User: The target is a predicted hydrolase of the alpha/beta-hydrolase fold from Nocardioides, possibly a single domain of it: MPAGRVSELRDRFPTGPEHGRALLLPGRAFGPSKPLLGAVEDVLLARGWAVRQVRWEVPDGLDGLRATAWVTEQTRMAATGWSDRPLLVGKSLGTRAASFARKERLDAIWLTPLLRDRRVVRAIRRSRARQLLVGGTADGLAWDGAVARSLGAEVLELPDADHGLAVRGDRQRTSAYRDRLREAVDAWLV

The starting binder is a 63-residue minibinder: MMTFEEVIKLFDKAVKVVKKLEKTGTLTEEEKEILEKAGNYLKEVAGIPNPTDEDIMEFMGVL

The two are predicted to dock like this:
């Protein structure tokens, strides 16, 4: 049942004074999300943010509206006892937490957001909090650059990058895009 | 061209088939077709010329 299973949570703390707390929300699995979420996490820790990783097991057959409701509930549970106002960092499936972020007026970083889902788009558009959207022009499954630029959020659009923000067959550009992501997040946090 | 939801449904099935193959060593013709379809998607869209069962599992997790 979607609402019954509790996600595994792993917390990491900065070595210096704690500035704030972030919550990392993966795609359907944490491991494959780690190249992107890990890059953001490194910047967050370096900037004094404590980080909670949500490592969920997505129920079979989870679709559309049920996926949004499920992600919202997992995010609410993970925030409980962690922070009243966490910074949300979502990747792919995790960007369905945009509805929660809008309702709770939380700042967010959305990686490869599901901009072809009307509920995700509506939530991002309606949020009054600060948001950064990061996506690739070759992410035909999720990314829509015109939509992204219409939402009132800050946008980093990476040419030829796919749903993993990688350029197929080009390890140098893929690596450079990880650096661009780190730089954009670092600047955004100031 | 497959929609995002169609890709999710395909790879949800494909992941289950990979797990069954690992457990039982056998697949039905329908299950073989599911793996072929997922593999063809990875070749054509993700540029993986010889996709493995691990590639299928990893791709589902990226979504």
């Amino acid at each position: 049942m979607p609402a019954g299973r509790v996600s595994e949570l792993r917390d990491r703390f900065p070595t210096g004074p704690e500035h704030g707390r972030a919550l990392l929300l993966p795609g359907r699995a944490f491991g494959p999300s780690k190249p992107l979420l890990g890059a953001v996490e490194d910047v967050l820790l370096a900037r004094g943010w404590a980080v909670r990783q949500v490592r969920w097991e997505v129920p079979d057959g989870l679709d559309g509206l049920r996926a949004t409701a499920w992600v919202t509930e997992q995010t609410r549970m993970a925030a409980t006892g962690w922070s009243d106002r966490p910074l949300l960092v979502g990747k792919s499936l995790g960007t369905r937490a945009a509805s929660f972020a809008r309702k709770e007026r939380l700042d967010a970083i959305w990686l490869t957001p599901l901009l072809r889902d009307r509920r995700v788009v509506r939530a991002i558009r309606r949020s009054r909090a600060r948001q950064l959207l990061v996506g690739g022009t070759a992410d035909g499954l999720a990314w829509d650059g015109a939509v992204a630029r219409s939402l009132g959020a800050e946008v980093l659009e990476l040419p030829d990058a796919d749903h993993g923000l990688a350029v197929r067959g080009d390890r140098q550009r893929t690596s450079a895009y990880r650096d661009r992501l780190r730089e954009a997040v670092d600047a955004w946090l100031v | 061209m497959m929609t995002f939801e169609e890709v999710i449904k395909l790879f949800d099935k494909a992941v289950k088939v990979v797990k069954k193959l690992e457990k039982t060593g056998t697949l039905t013709e329908e299950e073989k077709e599911i793996l072929e379809k997922a593999g063809n998607y990875l070749k054509e869209v993700a540029g993986i010329p010889n996709p493995t069962d691990e590639d299928i599992m990893e791709f589902m997790g990226v979504l």

What is the site like?

Model: It is mostly loops, with charged target residues such as R28, D60, D63 and R168 alongside hydrophobic L114 and L141. Helices contribute P32, L93 and R96, and a strand supplies K91. All structures and binding outcomes here are computed, not measured. Each design is compared with the parent sequence, meaning the best so far.

User: What does I8E do in the binder's first helix?

Model: The starting binder has no reliable placement, so I8's contacts are unknown. The modelled interface is about as good as before. E8 forms a salt bridge with target R28, apparently too little to matter alone, and is not kept.

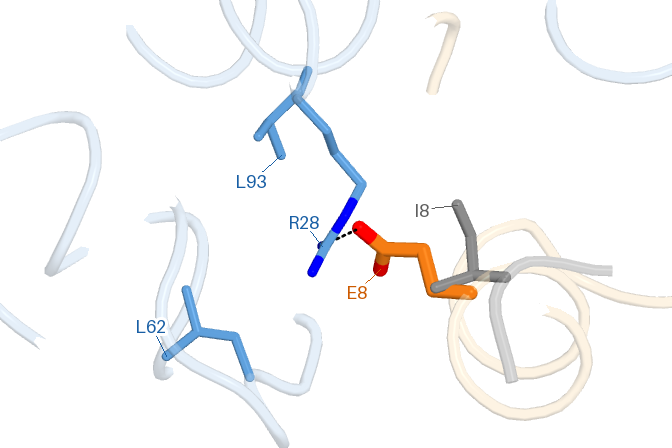
I8E near target R28, L62 and L93, with the old side chain gray, the new one orange and target residues blue. The close-ups each come from a single predicted structure, whose polar contacts are dashed; some don't hold up in repeat predictions, and the text doesn't count them.

User: And M2K+I8D+A46M?

Model: These loop, first-helix and second-helix positions likewise have no known partners. Predicted binding is essentially unchanged. The binder remains unplaced, and the starting sequence stays.

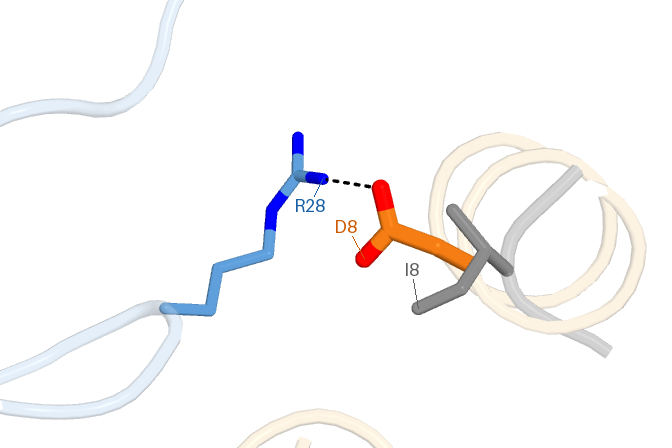
I8D beside target R28.

User: What about D12E?

Model: D12, in the first helix, has no established contacts either. This replacement is predicted to improve binding and enters the parent sequence. The binder now has a defined pose, with E12 hydrogen bonding to the backbone of target G61. Its extra methylene probably supplies the reach, despite the like charge of target D60 nearby.

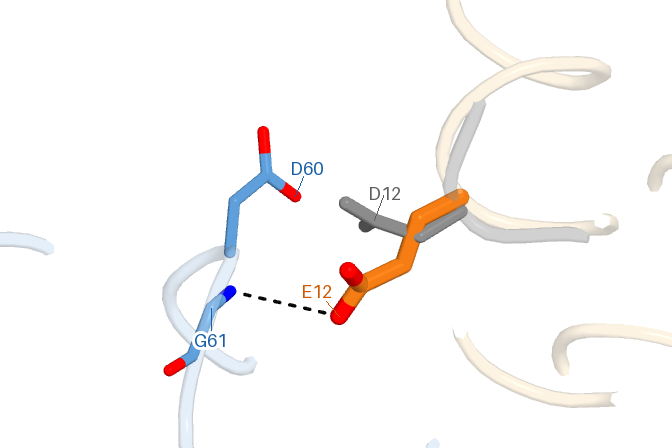
D12E with target D60 and G61.

User: How does E5A+E12Q+F59Y fare?

Model: Binder E5 grazes target R96, E12 bonds to target G61, and F59, in the third helix, brushes target L141. The design underperforms in silico and is dropped. Its pose is uncertain, and no single replacement can be blamed.

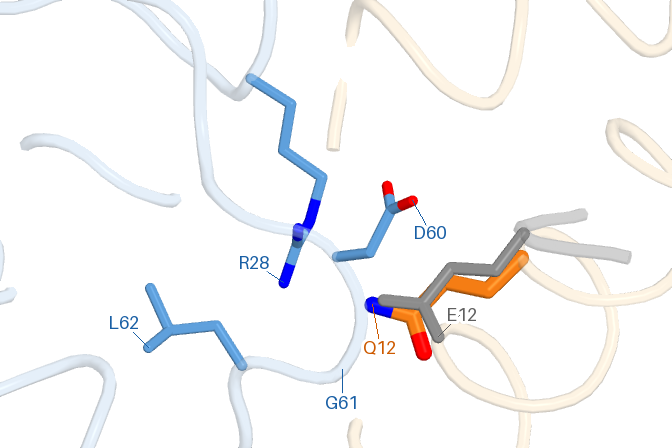
E12Q near target R28, D60, G61 and L62.

User: And F59L alone?

Model: F59 has only that light touch on target L141. With leucine, the modelled interface deteriorates and the pose becomes unreliable, so F59 stays. So slight a contact hardly explains this; the ring may support the binder's own fold.

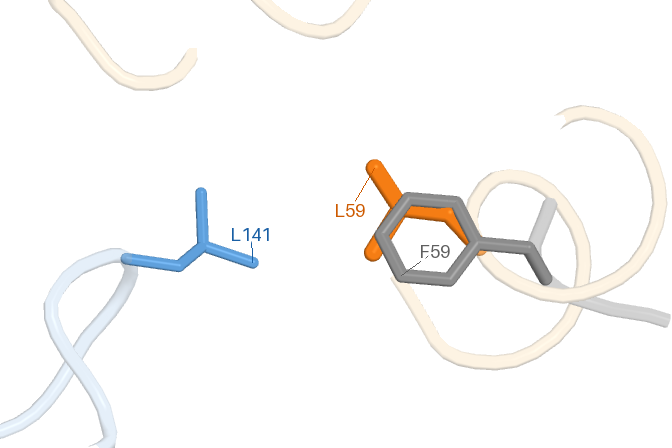
F59L beside target L141.

User: What happens with E5Y+I8V+G61V?

Model: Binder E5 skims target R96, I8 rests against target R28, and binder G61, in the third helix, makes backbone hydrogen bonds with target R28 and A29. The combination is predicted to impair binding and is discarded. No dependable pose remains. Valine could crowd that close backbone approach, though its effect is not isolated.

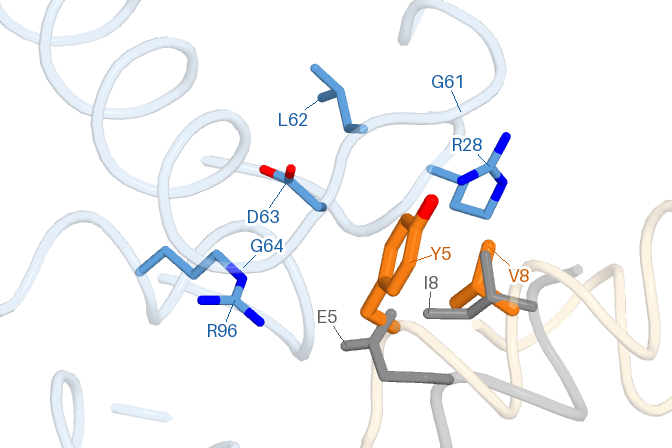
E5Y+I8V near target R28, D63, G64 and R96.

User: What of E5I+K16F?

Model: Binder E5 lies at the edge of target R96, while K16, in the first helix, forms a salt bridge with target D60. The modelled interface deteriorates sharply, so neither replacement is kept. The binder loses its placement, plausibly because hydrophobic side chains suit these charged partners poorly.

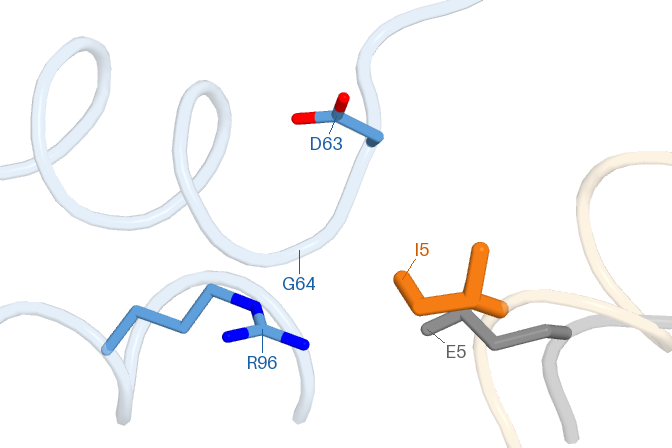
E5I near target D63, G64 and R96.

User: And F4L+I8D?

Model: In the first helix, F4 nestles against target L114 and L141, and I8 against target R28. This design falls far below the parent sequence in silico and is set aside. It has no trustworthy pose. Leucine may cover the hydrophobic patch less well, and aspartate may weaken the helix, but the effects cannot be separated.

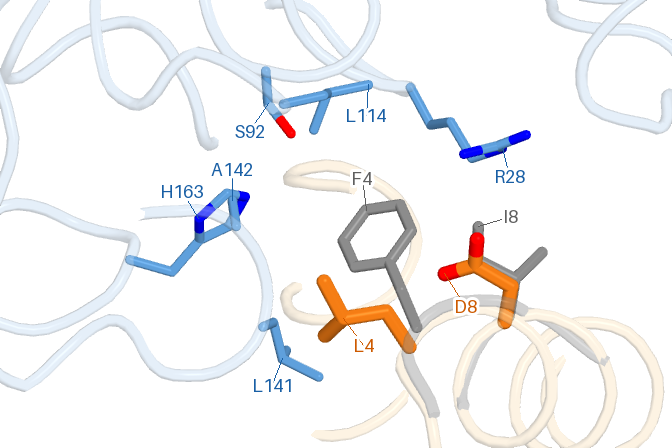
F4L+I8D laid onto the parent sequence's pose, near target R28, L114, L141 and H163.

User: How about I8Y?

Model: I8 leans on target R28. Tyrosine is predicted to impair binding, so isoleucine remains. The pose is again uncertain; perhaps the ring is too bulky for the space.

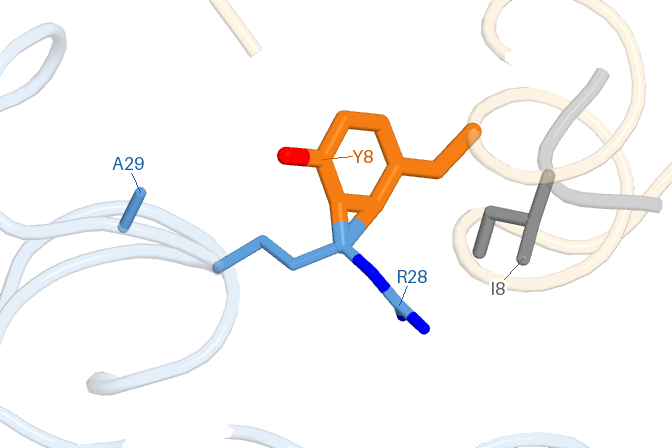
I8Y with target R28 and A29.

User: What does I48V do?

Model: I48, in a binder loop, just reaches target R168. The design performs about equally in silico, leaving the parent sequence as it is. V48 makes the same faint contact, so the missing methyl group seems unimportant.

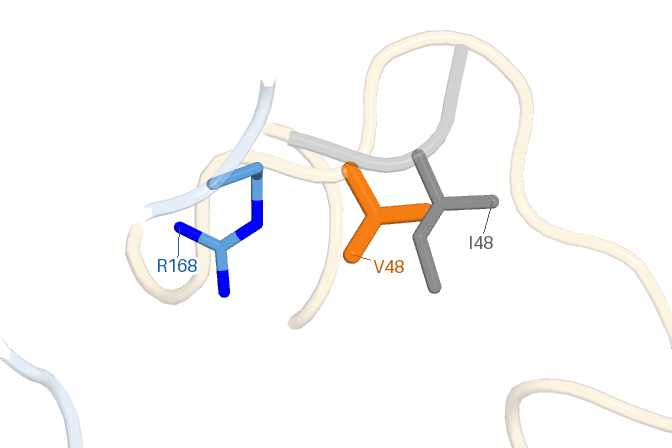
I48V beside target R168.

User: And F4Y+E5D?

Model: Binder F4 covers target L114 and L141, and E5 only grazes target R96. The modelled interface improves, and both replacements carry forward. Y4 retains the leucine packing, while D5 forms a salt bridge with R96. Target R28 also gains a salt bridge from binder E12 and packing from binder L63. The shorter acid may fit R96 better, although the credit belongs to the pair.

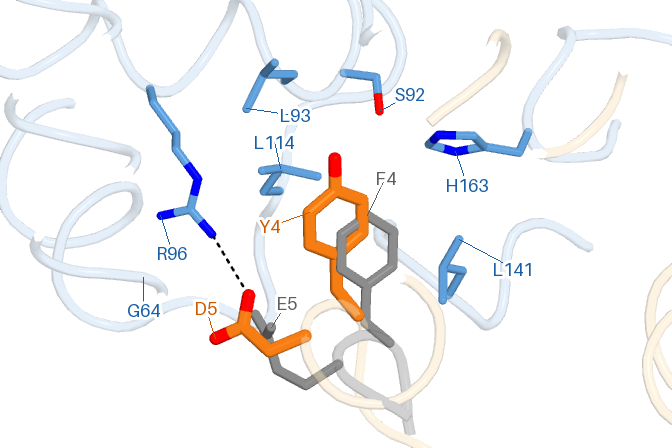
F4Y+E5D with target R96, L114 and L141.

User: What about V62Q?

Model: V62, in the binder's third helix, hydrogen bonds through its backbone to target K91. Glutamine is predicted to improve binding greatly and joins the parent sequence. Q62 keeps that bond and packs against target P32, as binder E58 now does too. The longer, unbranched side chain probably reaches a surface that valine cannot.

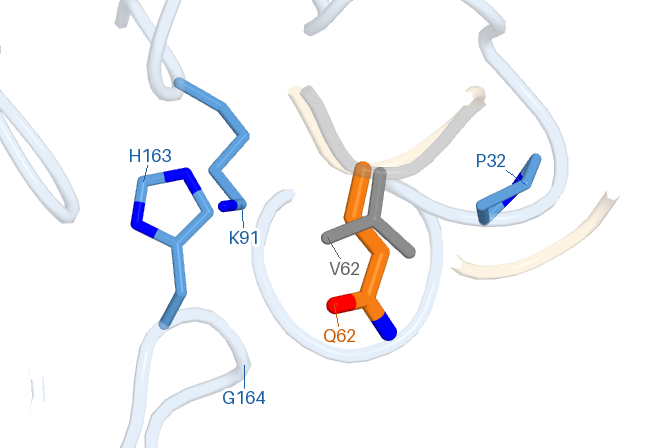
V62Q with target P32, K91, H163 and G164.

User: How does Y4H compare?

Model: Y4 sits against target L114 and L141. The histidine design underperforms in silico, so tyrosine stays. H4 still touches both leucines, but the D5 salt bridge to target R96 disappears, as do the E12 and L63 contacts with target R28. A smaller, more polar ring may seat the binder differently.

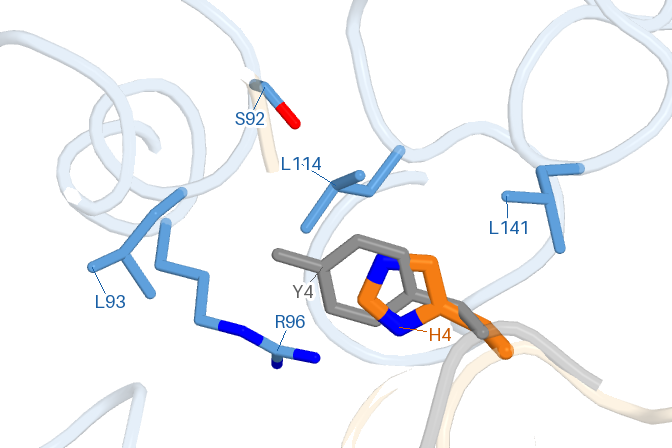
Y4H with target L93, R96, L114 and L141.

User: And M1S+I8A+A46Q?

Model: M1, at the binder's tip, has no persistent partner, I8 packs against target R28, and A46, in the second helix, brushes target R168. Together the replacements outperform the parent sequence in silico, and all carry forward.

S1 remains free, A8 only skims R28, and the Q46 backbone hydrogen bonds to R168. Binder Y4 gains a hydrogen bond to R28, while E12 loses its salt bridge there. Binder D5 now packs against target D63 and bonds to the backbone of target G64. Alanine may let the helix settle closer, but no replacement is isolated.

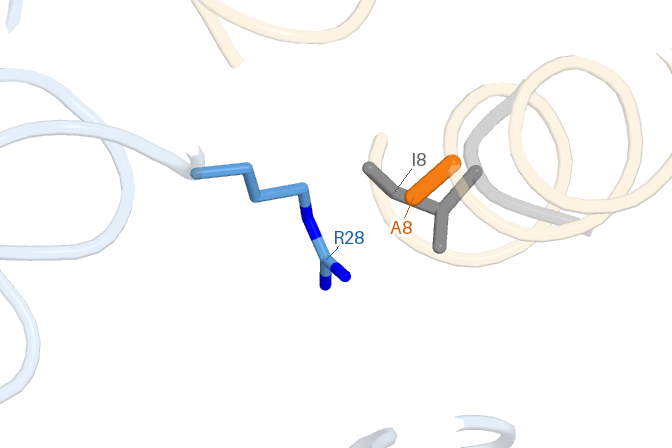
I8A beside target R28.

User: What happens with L63Q?

Model: L63, the binder's terminal residue, lies against target R28 and hydrogen bonds through its backbone to target S92 and L93. The modelled interface deteriorates, so leucine is retained. Q63 keeps those contacts, and both it and the Q62 backbone bond to target H163, but Y4 loses its bond to R28. The added polar contacts may not repay that loss and the cost of shedding water from an amide.

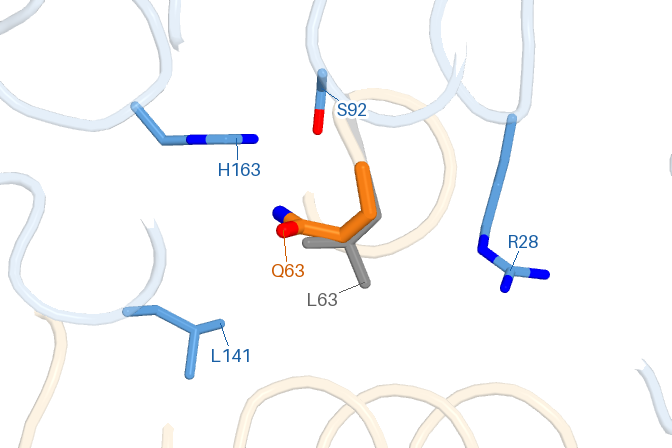
L63Q with target R28, S92, L141 and H163.

User: Which design is best overall?

Model: The one carrying M1S+F4Y+E5D+I8A+D12E+A46Q+V62Q, which has a confident modelled interface and far outperforms the start in silico: SMTYDEVAKLFEKAVKVVKKLEKTGTLTEEEKEILEKAGNYLKEVQGIPNPTDEDIMEFMGQL

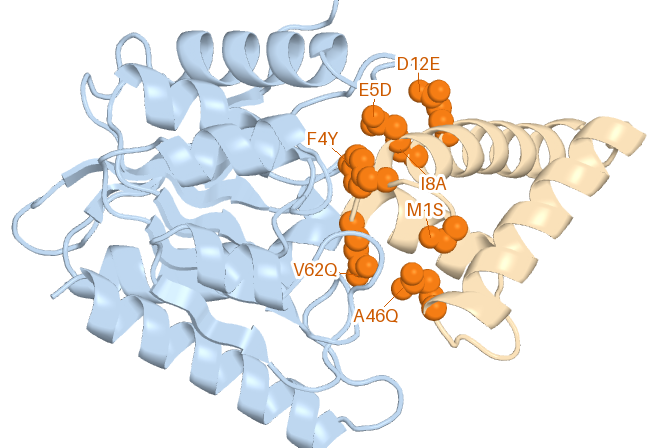
The whole final complex, with the target pale blue, the binder pale orange and side chains that differ from the start as orange spheres.

User: So what does this target want from a binder?

Model: Along the binder's first helix, the predictions favor a large aromatic at position 4, with tyrosine covering target L114 and L141 and bonding to R28. They favor aspartate at 5 for target R96, glutamate at 12 for the target G61 backbone, and lysines at 9 and 16 facing target D63 and D60. Alanine is accommodated at 8.

At the binder's other end, they favor keeping F59, glycine at 61 for backbone pairing with target R28 and A29, glutamine at 62 against target P32, and leucine at 63 against R28. Binder Q46 and I48 meet target R168, with valine also tolerated at 48.

The predictions argue against histidine at 4, tyrosine at 8, leucine at 59 and glutamine at 63. Hydrophobic replacements at 5 and 16 also look unfavorable, though that evidence comes only from combinations.